# Shaping a minibinder against a Cronobacter NadR/Ttd14 AAA domain protein

A tryptophan in a loop was the landmark of this site on the NadR/Ttd14 AAA domain-containing protein from Cronobacter. The starting binder, a 64-residue miniprotein with three helices, gathered several side chains around its ring.

Target sequence: MTSTARKIVITGGPGGGKSTLLHILARAGWNTSPETGRAIIQEQMRTGGVALPWEDKAAFAALMFSREKHAWHAADAIDNVVFFDRGIPDIVGYLTLCELSVPEALHQAAMRLRYASTVFIAPPWEAIFTQDAERRQTFDEAVRTFEVMKRVYTRYGYQLAELPFTTPQARADWILAQTALIRPRQ

Starting binder sequence: MSEKEREFLRELERLFIKWVRSFGPTEEQLKIALRWLNGELEQARKFYKAGLTASQAFYALFPL

All structures and outcomes here were computed, with each effect judged by comparing predicted interfaces, and nothing was measured.

That tryptophan, target W54, met binder F16, W19, V20 and F23 from the first helix, A33 and W36 from the second, and F62 from the tail. The binder's third helix ran past target E141, and its P63 rested against target Y94, L97 and C98. Each design added binder mutations to the parent, the best sequence up to that point.

## Design 1: V20T, Q56W

V20T with Q56W ranked far lower than the starting parent. Binder V20 had lain against target W54, while Q56 only grazed target E141. A hydroxyl beside the ring or extra bulk near the glutamate could have been costly, but the model found no reliable placement that might distinguish them.

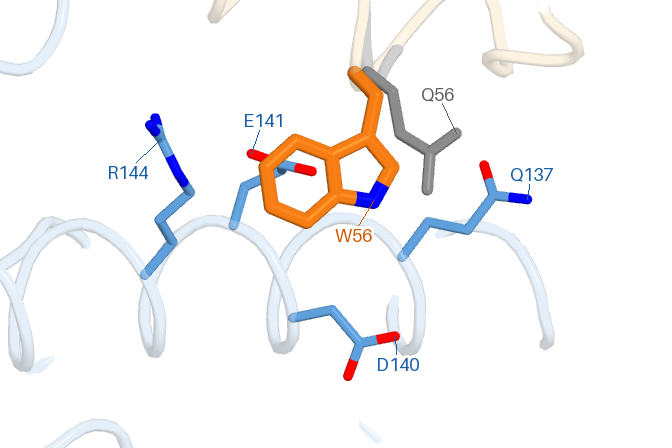
Q56W overlaid on the parent's pose near target Q137, D140, E141 and R144, with the old side chain gray, the new one orange and target residues blue. These views use one predicted model apiece and draw its polar contacts as dashes; the text goes by what most predictions agree on, which may be fewer bonds.

## Design 2: A60R, L64W

A60R and L64W together outperformed the parent in silico. Binder A60 had merely brushed target L97, whereas R60 lay along target E141 and R144, forming a salt bridge with the glutamate despite the neighboring positive charge. Binder L64 had made only glancing contacts, but W64 settled against target R86, D90, Y94 and M149. Both larger side chains plausibly filled unused space, and both were carried into the new parent.

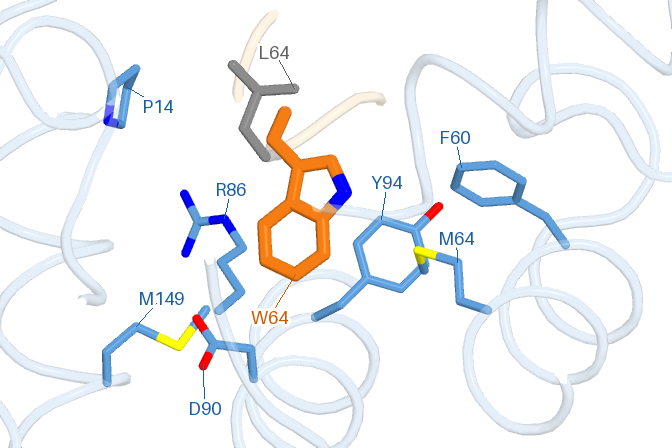
L64W among target M64, R86, D90, Y94 and M149.

## Design 3: Y59H, R60E

The calculation strongly disfavored Y59H with R60E. Binder H59 kept the tyrosine's contacts with target T138 and E141. E60 formed a salt bridge with target R144 but brought negative charge close to target E99 and E141, and binder P63 lost target Y94. Repulsion from the glutamates may have outweighed the new pairing.

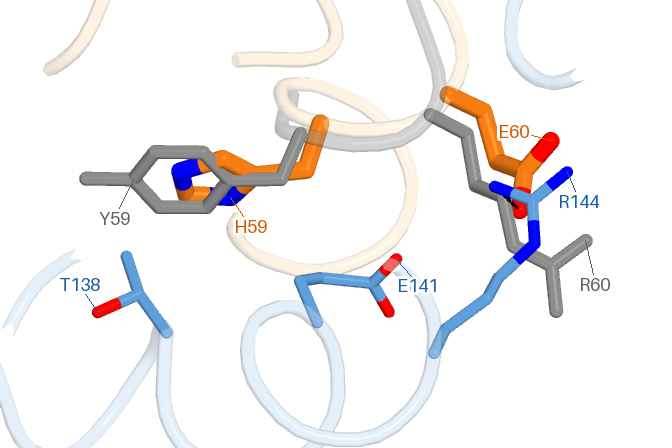
R60E and Y59H beside target T138, E141 and R144.

## Design 4: F23Y, A33W, E40A, R60D

Combining F23Y, A33W, E40A and R60D gave a much lower rank. In the parent, binder F23 leaned on target R38 and I41, A33 sat against target W54, and E40 and R60 paired with target K57 and E141, respectively. Crowding or lost charge pairing could explain the drop, although the variant's placement was too uncertain to tell.

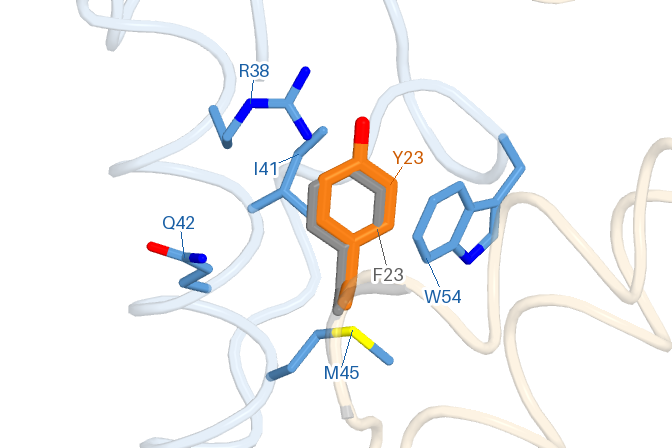
F23Y superimposed on the parent's pose, with target R38, I41, Q42, M45 and W54.

## Design 5: F23L, R60Q

F23L with R60Q underperformed badly in silico. Binder L23 still met target R38 and I41 and also reached M45 and W54. Neutral Q60 lost the salt bridge to target E141 and only skimmed E99 and R144. Binder W36 also traded its contacts with target E55 for a hydrogen bond to the W54 backbone. The missing charge pair was a plausible cost, though losing the aromatic ring may have mattered too.

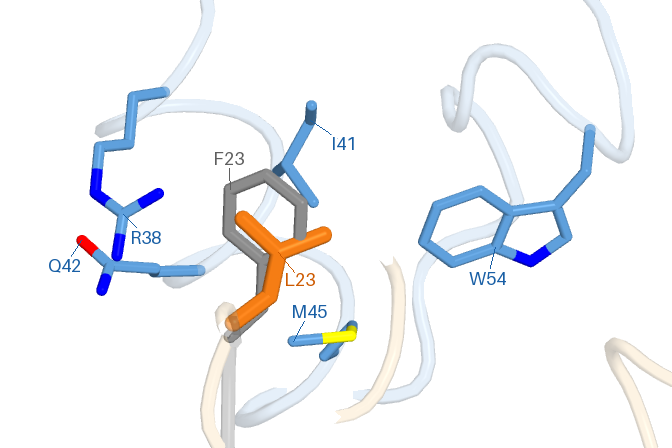
F23L near target R38, I41, M45 and W54.

## Design 6: F16V, Q29M, A33R, Y59L

F16V, Q29M, A33R and Y59L ranked far below the parent, and yielded no dependable pose. Binder F16 and A33 had flanked target W54, Q29 had hydrogen-bonded to the backbone of target M45, and Y59 had covered target T138 and E141. Shrinking one neighbor of W54 while making another long and charged may have spoiled the fit around it.

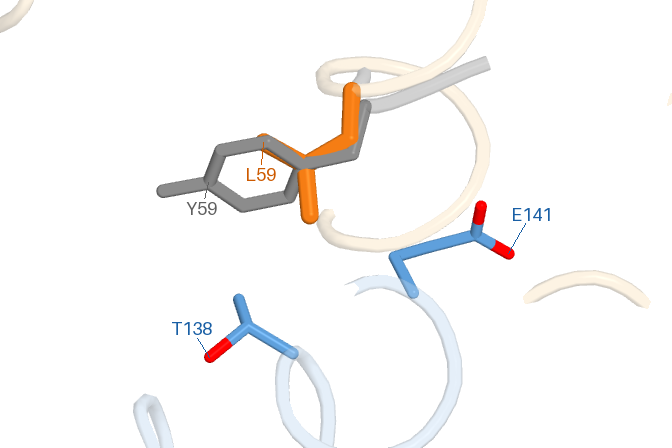
Y59L laid onto the parent's pose beside target T138 and E141.

## Design 7: R14L, Y59H

R14L with Y59H left the ranking essentially unchanged, and the parent stayed. Binder position 14 had no lasting target contact as either residue, while H59 again met target T138 and E141. Because histidine was tolerated here, R60E became the likelier cause of the drop in design 3.

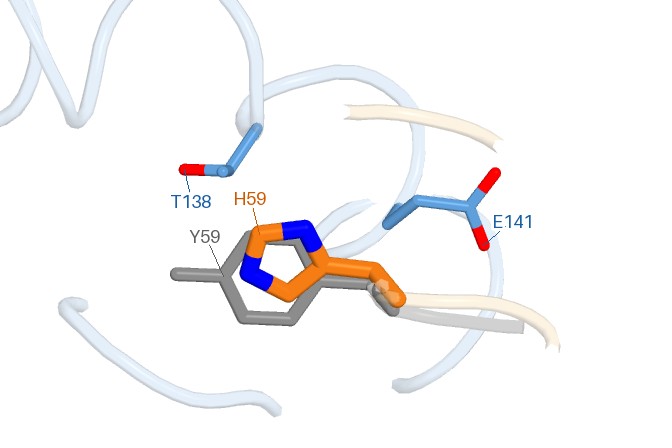
Y59H next to target T138 and E141.

## Design 8: Q29L, E40V, S55N, R60Q

The set Q29L, E40V, S55N and R60Q was heavily disfavored by the calculation. Binder N55 gained hydrogen bonds to target E134 and T138, which serine had scarcely reached. However, L29 touched target M45 without the former backbone hydrogen bond, and V40 and Q60 gave up the salt bridges to target K57 and E141. The gains apparently could not cover the losses.

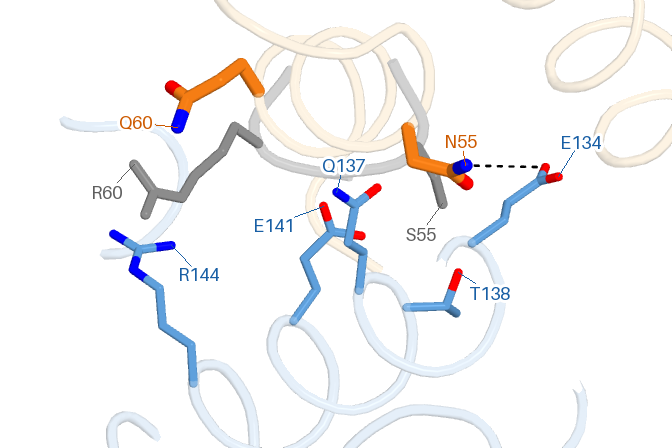
S55N and R60Q with target E134, Q137, T138, E141 and R144.

## Design 9: F16S, E40D

With F16S and E40D, the design ranked much lower. Binder D40 preserved the salt bridge to target K57, but small, polar S16 no longer reached target W54. Contacts shifted elsewhere too: binder W19 left target P53 for I41, and binder L61 lost its backbone hydrogen bond to target K57. Uncovering part of W54 seemed the more likely trigger.

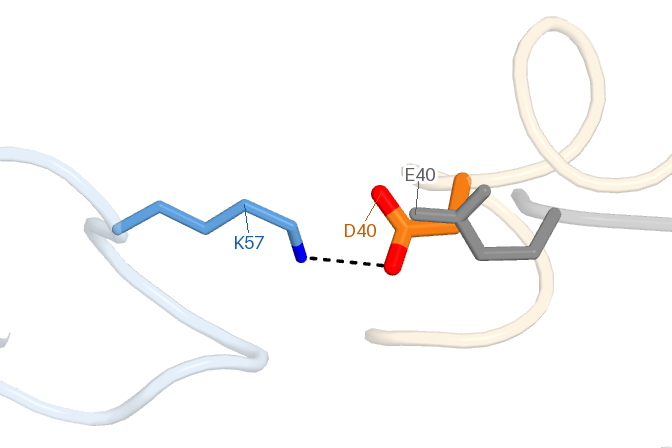
E40D beside target K57.

## Design 10: L15M, K18L, E40D, R60H

L15M, K18L, E40D and R60H underperformed the parent in silico. Binder M15 gained only a faint touch on target R136, and L18 lost the lysine's faint touch on target E134. This time D40 made no stable target contact, while H60 kept target R144 but lost E141. Shorter side chains at 40 and 60, and the salt bridges lost with them, offered a possible explanation.

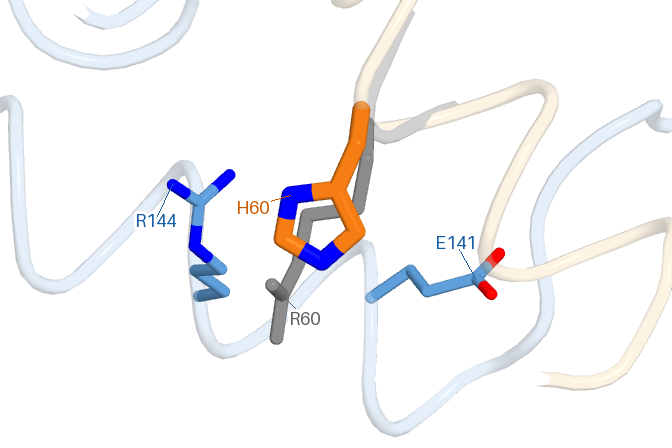
R60H near target E141 and R144.

## Design 11: F23H, R60K

The calculation disfavored F23H with R60K by a wide margin. Binder H23 met target I41, M45 and W54 but left R38, and binder W64 lost target D90. K60 stayed positive, yet paired with target E99 instead of E141 while remaining near R144. Charge alone may not have replaced arginine's reach and flat end group, though a polar ring at 23 was also suspect.

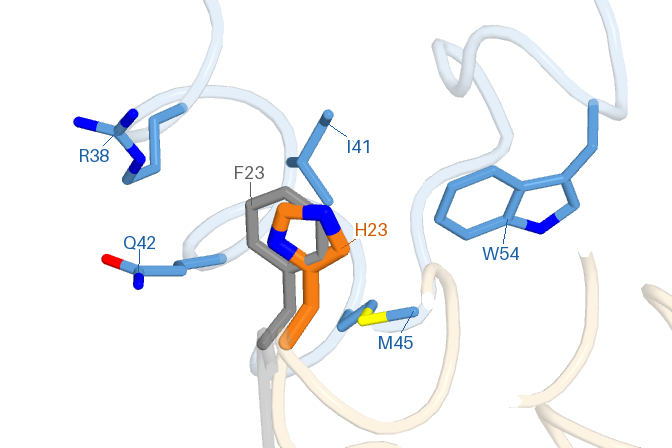
F23H among target R38, I41, M45 and W54.

## Design 12: L61M, F62V

L61M and F62V ranked well below the parent, a large loss. Binder M61 retained the hydrogen bond to target K57, as expected for a bond made by the backbone. F62 had rested on target P53 and W54, whereas V62 only brushed P53 and K57. Valine was probably too short to replace a ring against the proline and tryptophan.

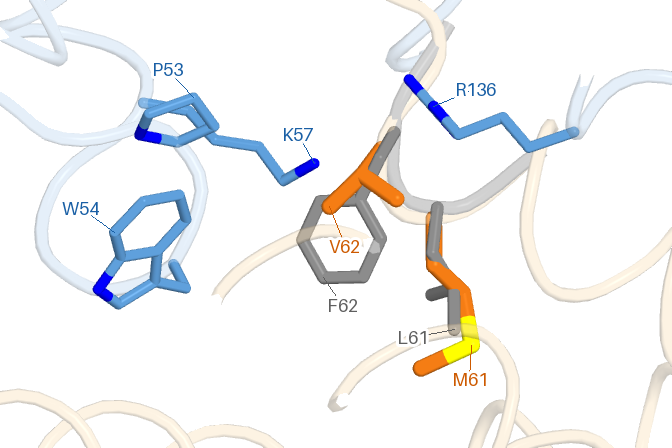
F62V and L61M with target P53, W54 and K57.

## Design 13: P25L, L30R, S55D, W64L

In silico, P25L, L30R, S55D and W64L underperformed severely. Binder P25 had touched target M45, L30 had no regular partner, S55 lay near target E134, and W64 occupied the patch around target Y94. A loosened loop or an acid beside E134 might have hurt, but without a trustworthy pose the contacts could not settle the cause.

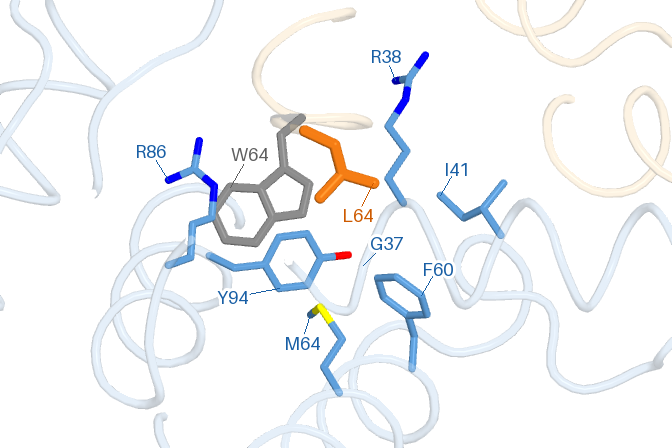
W64L with target R38, I41, M64, R86 and Y94.

## Design 14: Q29A, I32S, W36A, E40Y

Q29A, I32S, W36A and E40Y were favored by the calculation. Binder A29 kept target M45 without the hydrogen bond, and S32, like isoleucine, hardly reached target E55. A36 gave up target E55 but still touched W54. Y40 replaced the salt bridge to target K57 with ring contacts to K57 and W54 and a hydrogen bond to the W54 backbone, while binder V20 gained target M45.

Shrinking position 36 may have made room for the tyrosine one helical turn away, although no mutation was tested alone. All four entered the new parent.

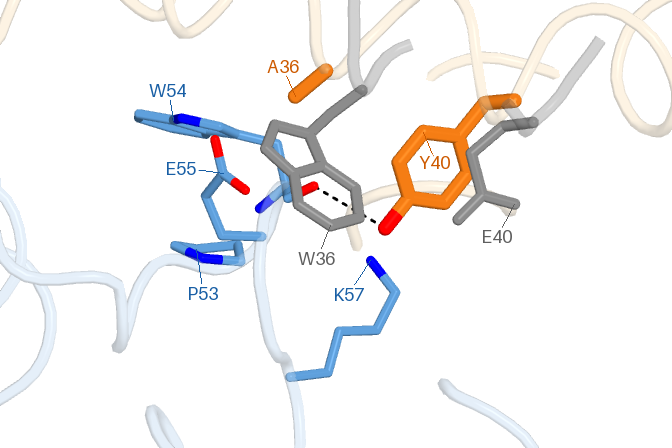
W36A and E40Y around target P53, W54, E55 and K57.

## Design 15: K18Y, W19E, F23W, Y40K

K18Y, W19E, F23W and Y40K ranked far lower and could not be placed with confidence. In this parent, binder K18 formed a salt bridge with target E134, while W19, F23 and Y40 all bordered target W54. Turning two of those rings into charged groups, including a lysine near target K57, plausibly undermined that nonpolar cluster.

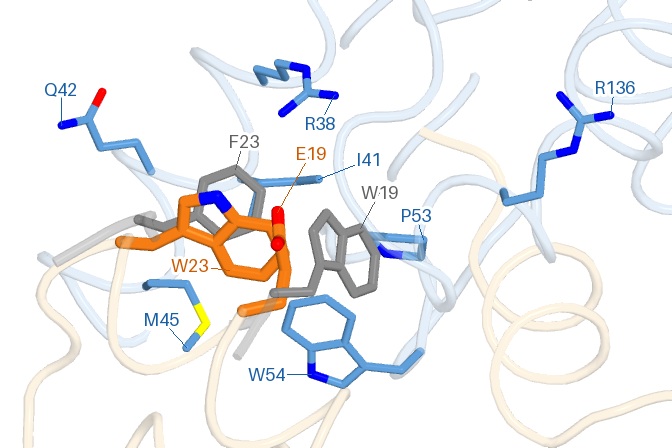
F23W and W19E near target R38, I41, P53 and W54.

## Design 16: A36Q, Y59R

A36Q with Y59R performed on a par with the parent in silico and was not carried forward. Binder Q36 kept target W54 and added E55, while R59 kept target E141 and added T138. Both positions appeared to accept long polar side chains, though the extra contacts brought no evident benefit.

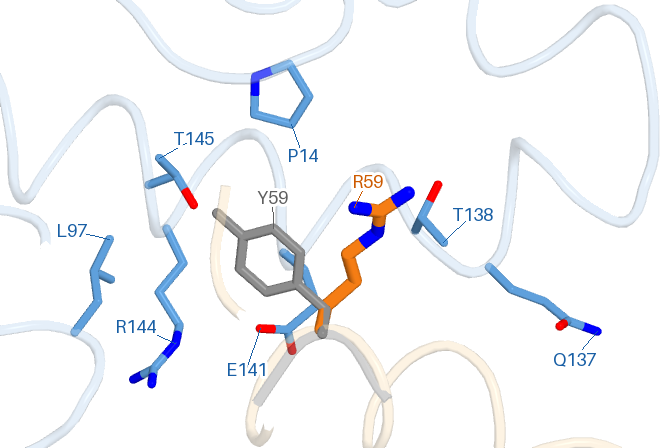
Y59R beside target T138, E141 and R144.

## Design 17: F16V, S22L, A29G, F62Y

F16V, S22L, A29G and F62Y were sharply disfavored by the calculation. Binder L22 kept the backbone hydrogen bond to target R38, and Y62 kept target P53 and W54. But V16 and the unchanged Y40 both lost target W54, and G29 only grazed target M45 and W54. As in design 9, a smaller residue at 16 seemed to unsettle the interface, and glycine may also have weakened the second helix.

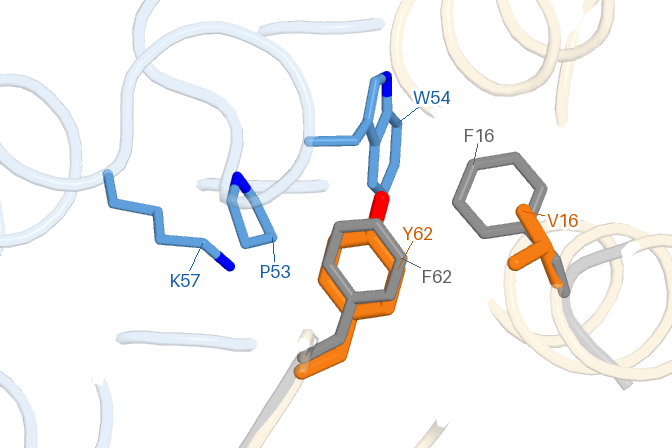
F62Y and F16V around target P53, W54 and K57.

## Design 18: S32P, F58L, Y59N, W64L

S32P, F58L, Y59N and W64L ranked about level with the parent, which was retained. Binder P32 and L58 made only marginal contacts. N59 hydrogen-bonded to the backbone of target R136 and met Q137 and E141. Binder L64 left target M64, R86 and D90 but kept Y94 and M149, adding L97, T145 and a backbone hydrogen bond to Q137. Tryptophan was therefore dispensable in this combination, perhaps because the new contacts compensated.

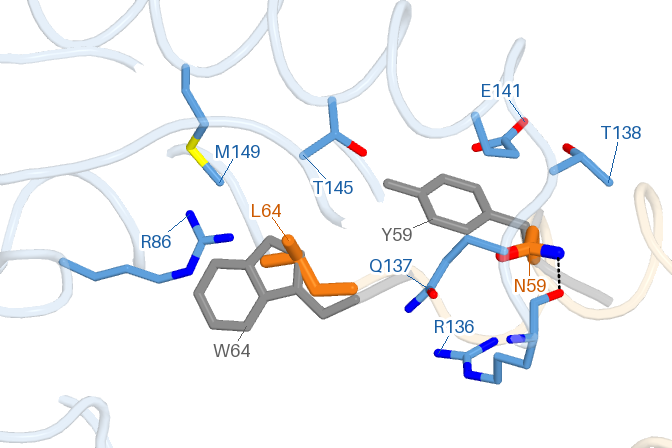
W64L and Y59N with target R86, R136, Q137, T145 and M149.

## The final design and the target's preferences

Design 14 was the best overall. It carried A60R, L64W, Q29A, I32S, W36A and E40Y, ranked far higher than the start, and had a confidently predicted interface.

Final binder sequence: MSEKEREFLRELERLFIKWVRSFGPTEEALKSALRALNGYLEQARKFYKAGLTASQAFYRLFPW

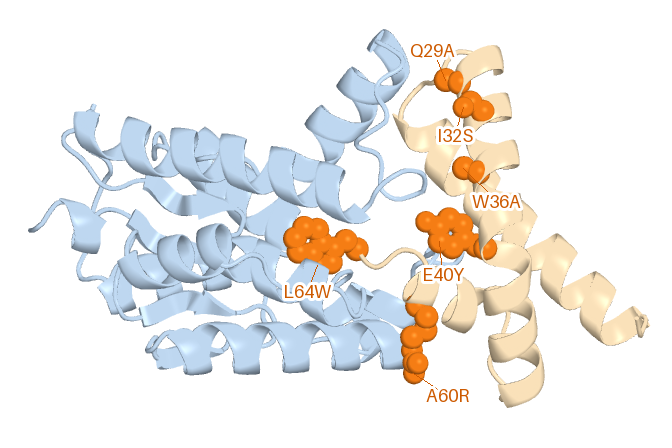
The final complex, with the target pale blue, the binder pale orange and side chains that differ from the start as orange spheres.

Because mutations always came in groups, preferences at single positions remained inferences. The predictions favored enclosing target W54 with aromatic binder residues at 16, 19, 23 and 62, supported by V20 and A33, and with tyrosine at 40 alongside a residue smaller than tryptophan at 36. Binder P25 and A29 covered target M45, and backbone hydrogen bonds from 22 and 61 reached target R38 and K57.

Across the site, the calculation favored arginine at binder 60, facing target E141, since every design that replaced it ranked lower. Binder 64 suited a large hydrophobic residue near target Y94 and M149, with leucine tolerated in one combination. Position 59 accepted varied polar side chains.

The predictions argued against shrinking F16 or F62, placing charges at 19 or 33 beside target W54, and putting an acid at 60.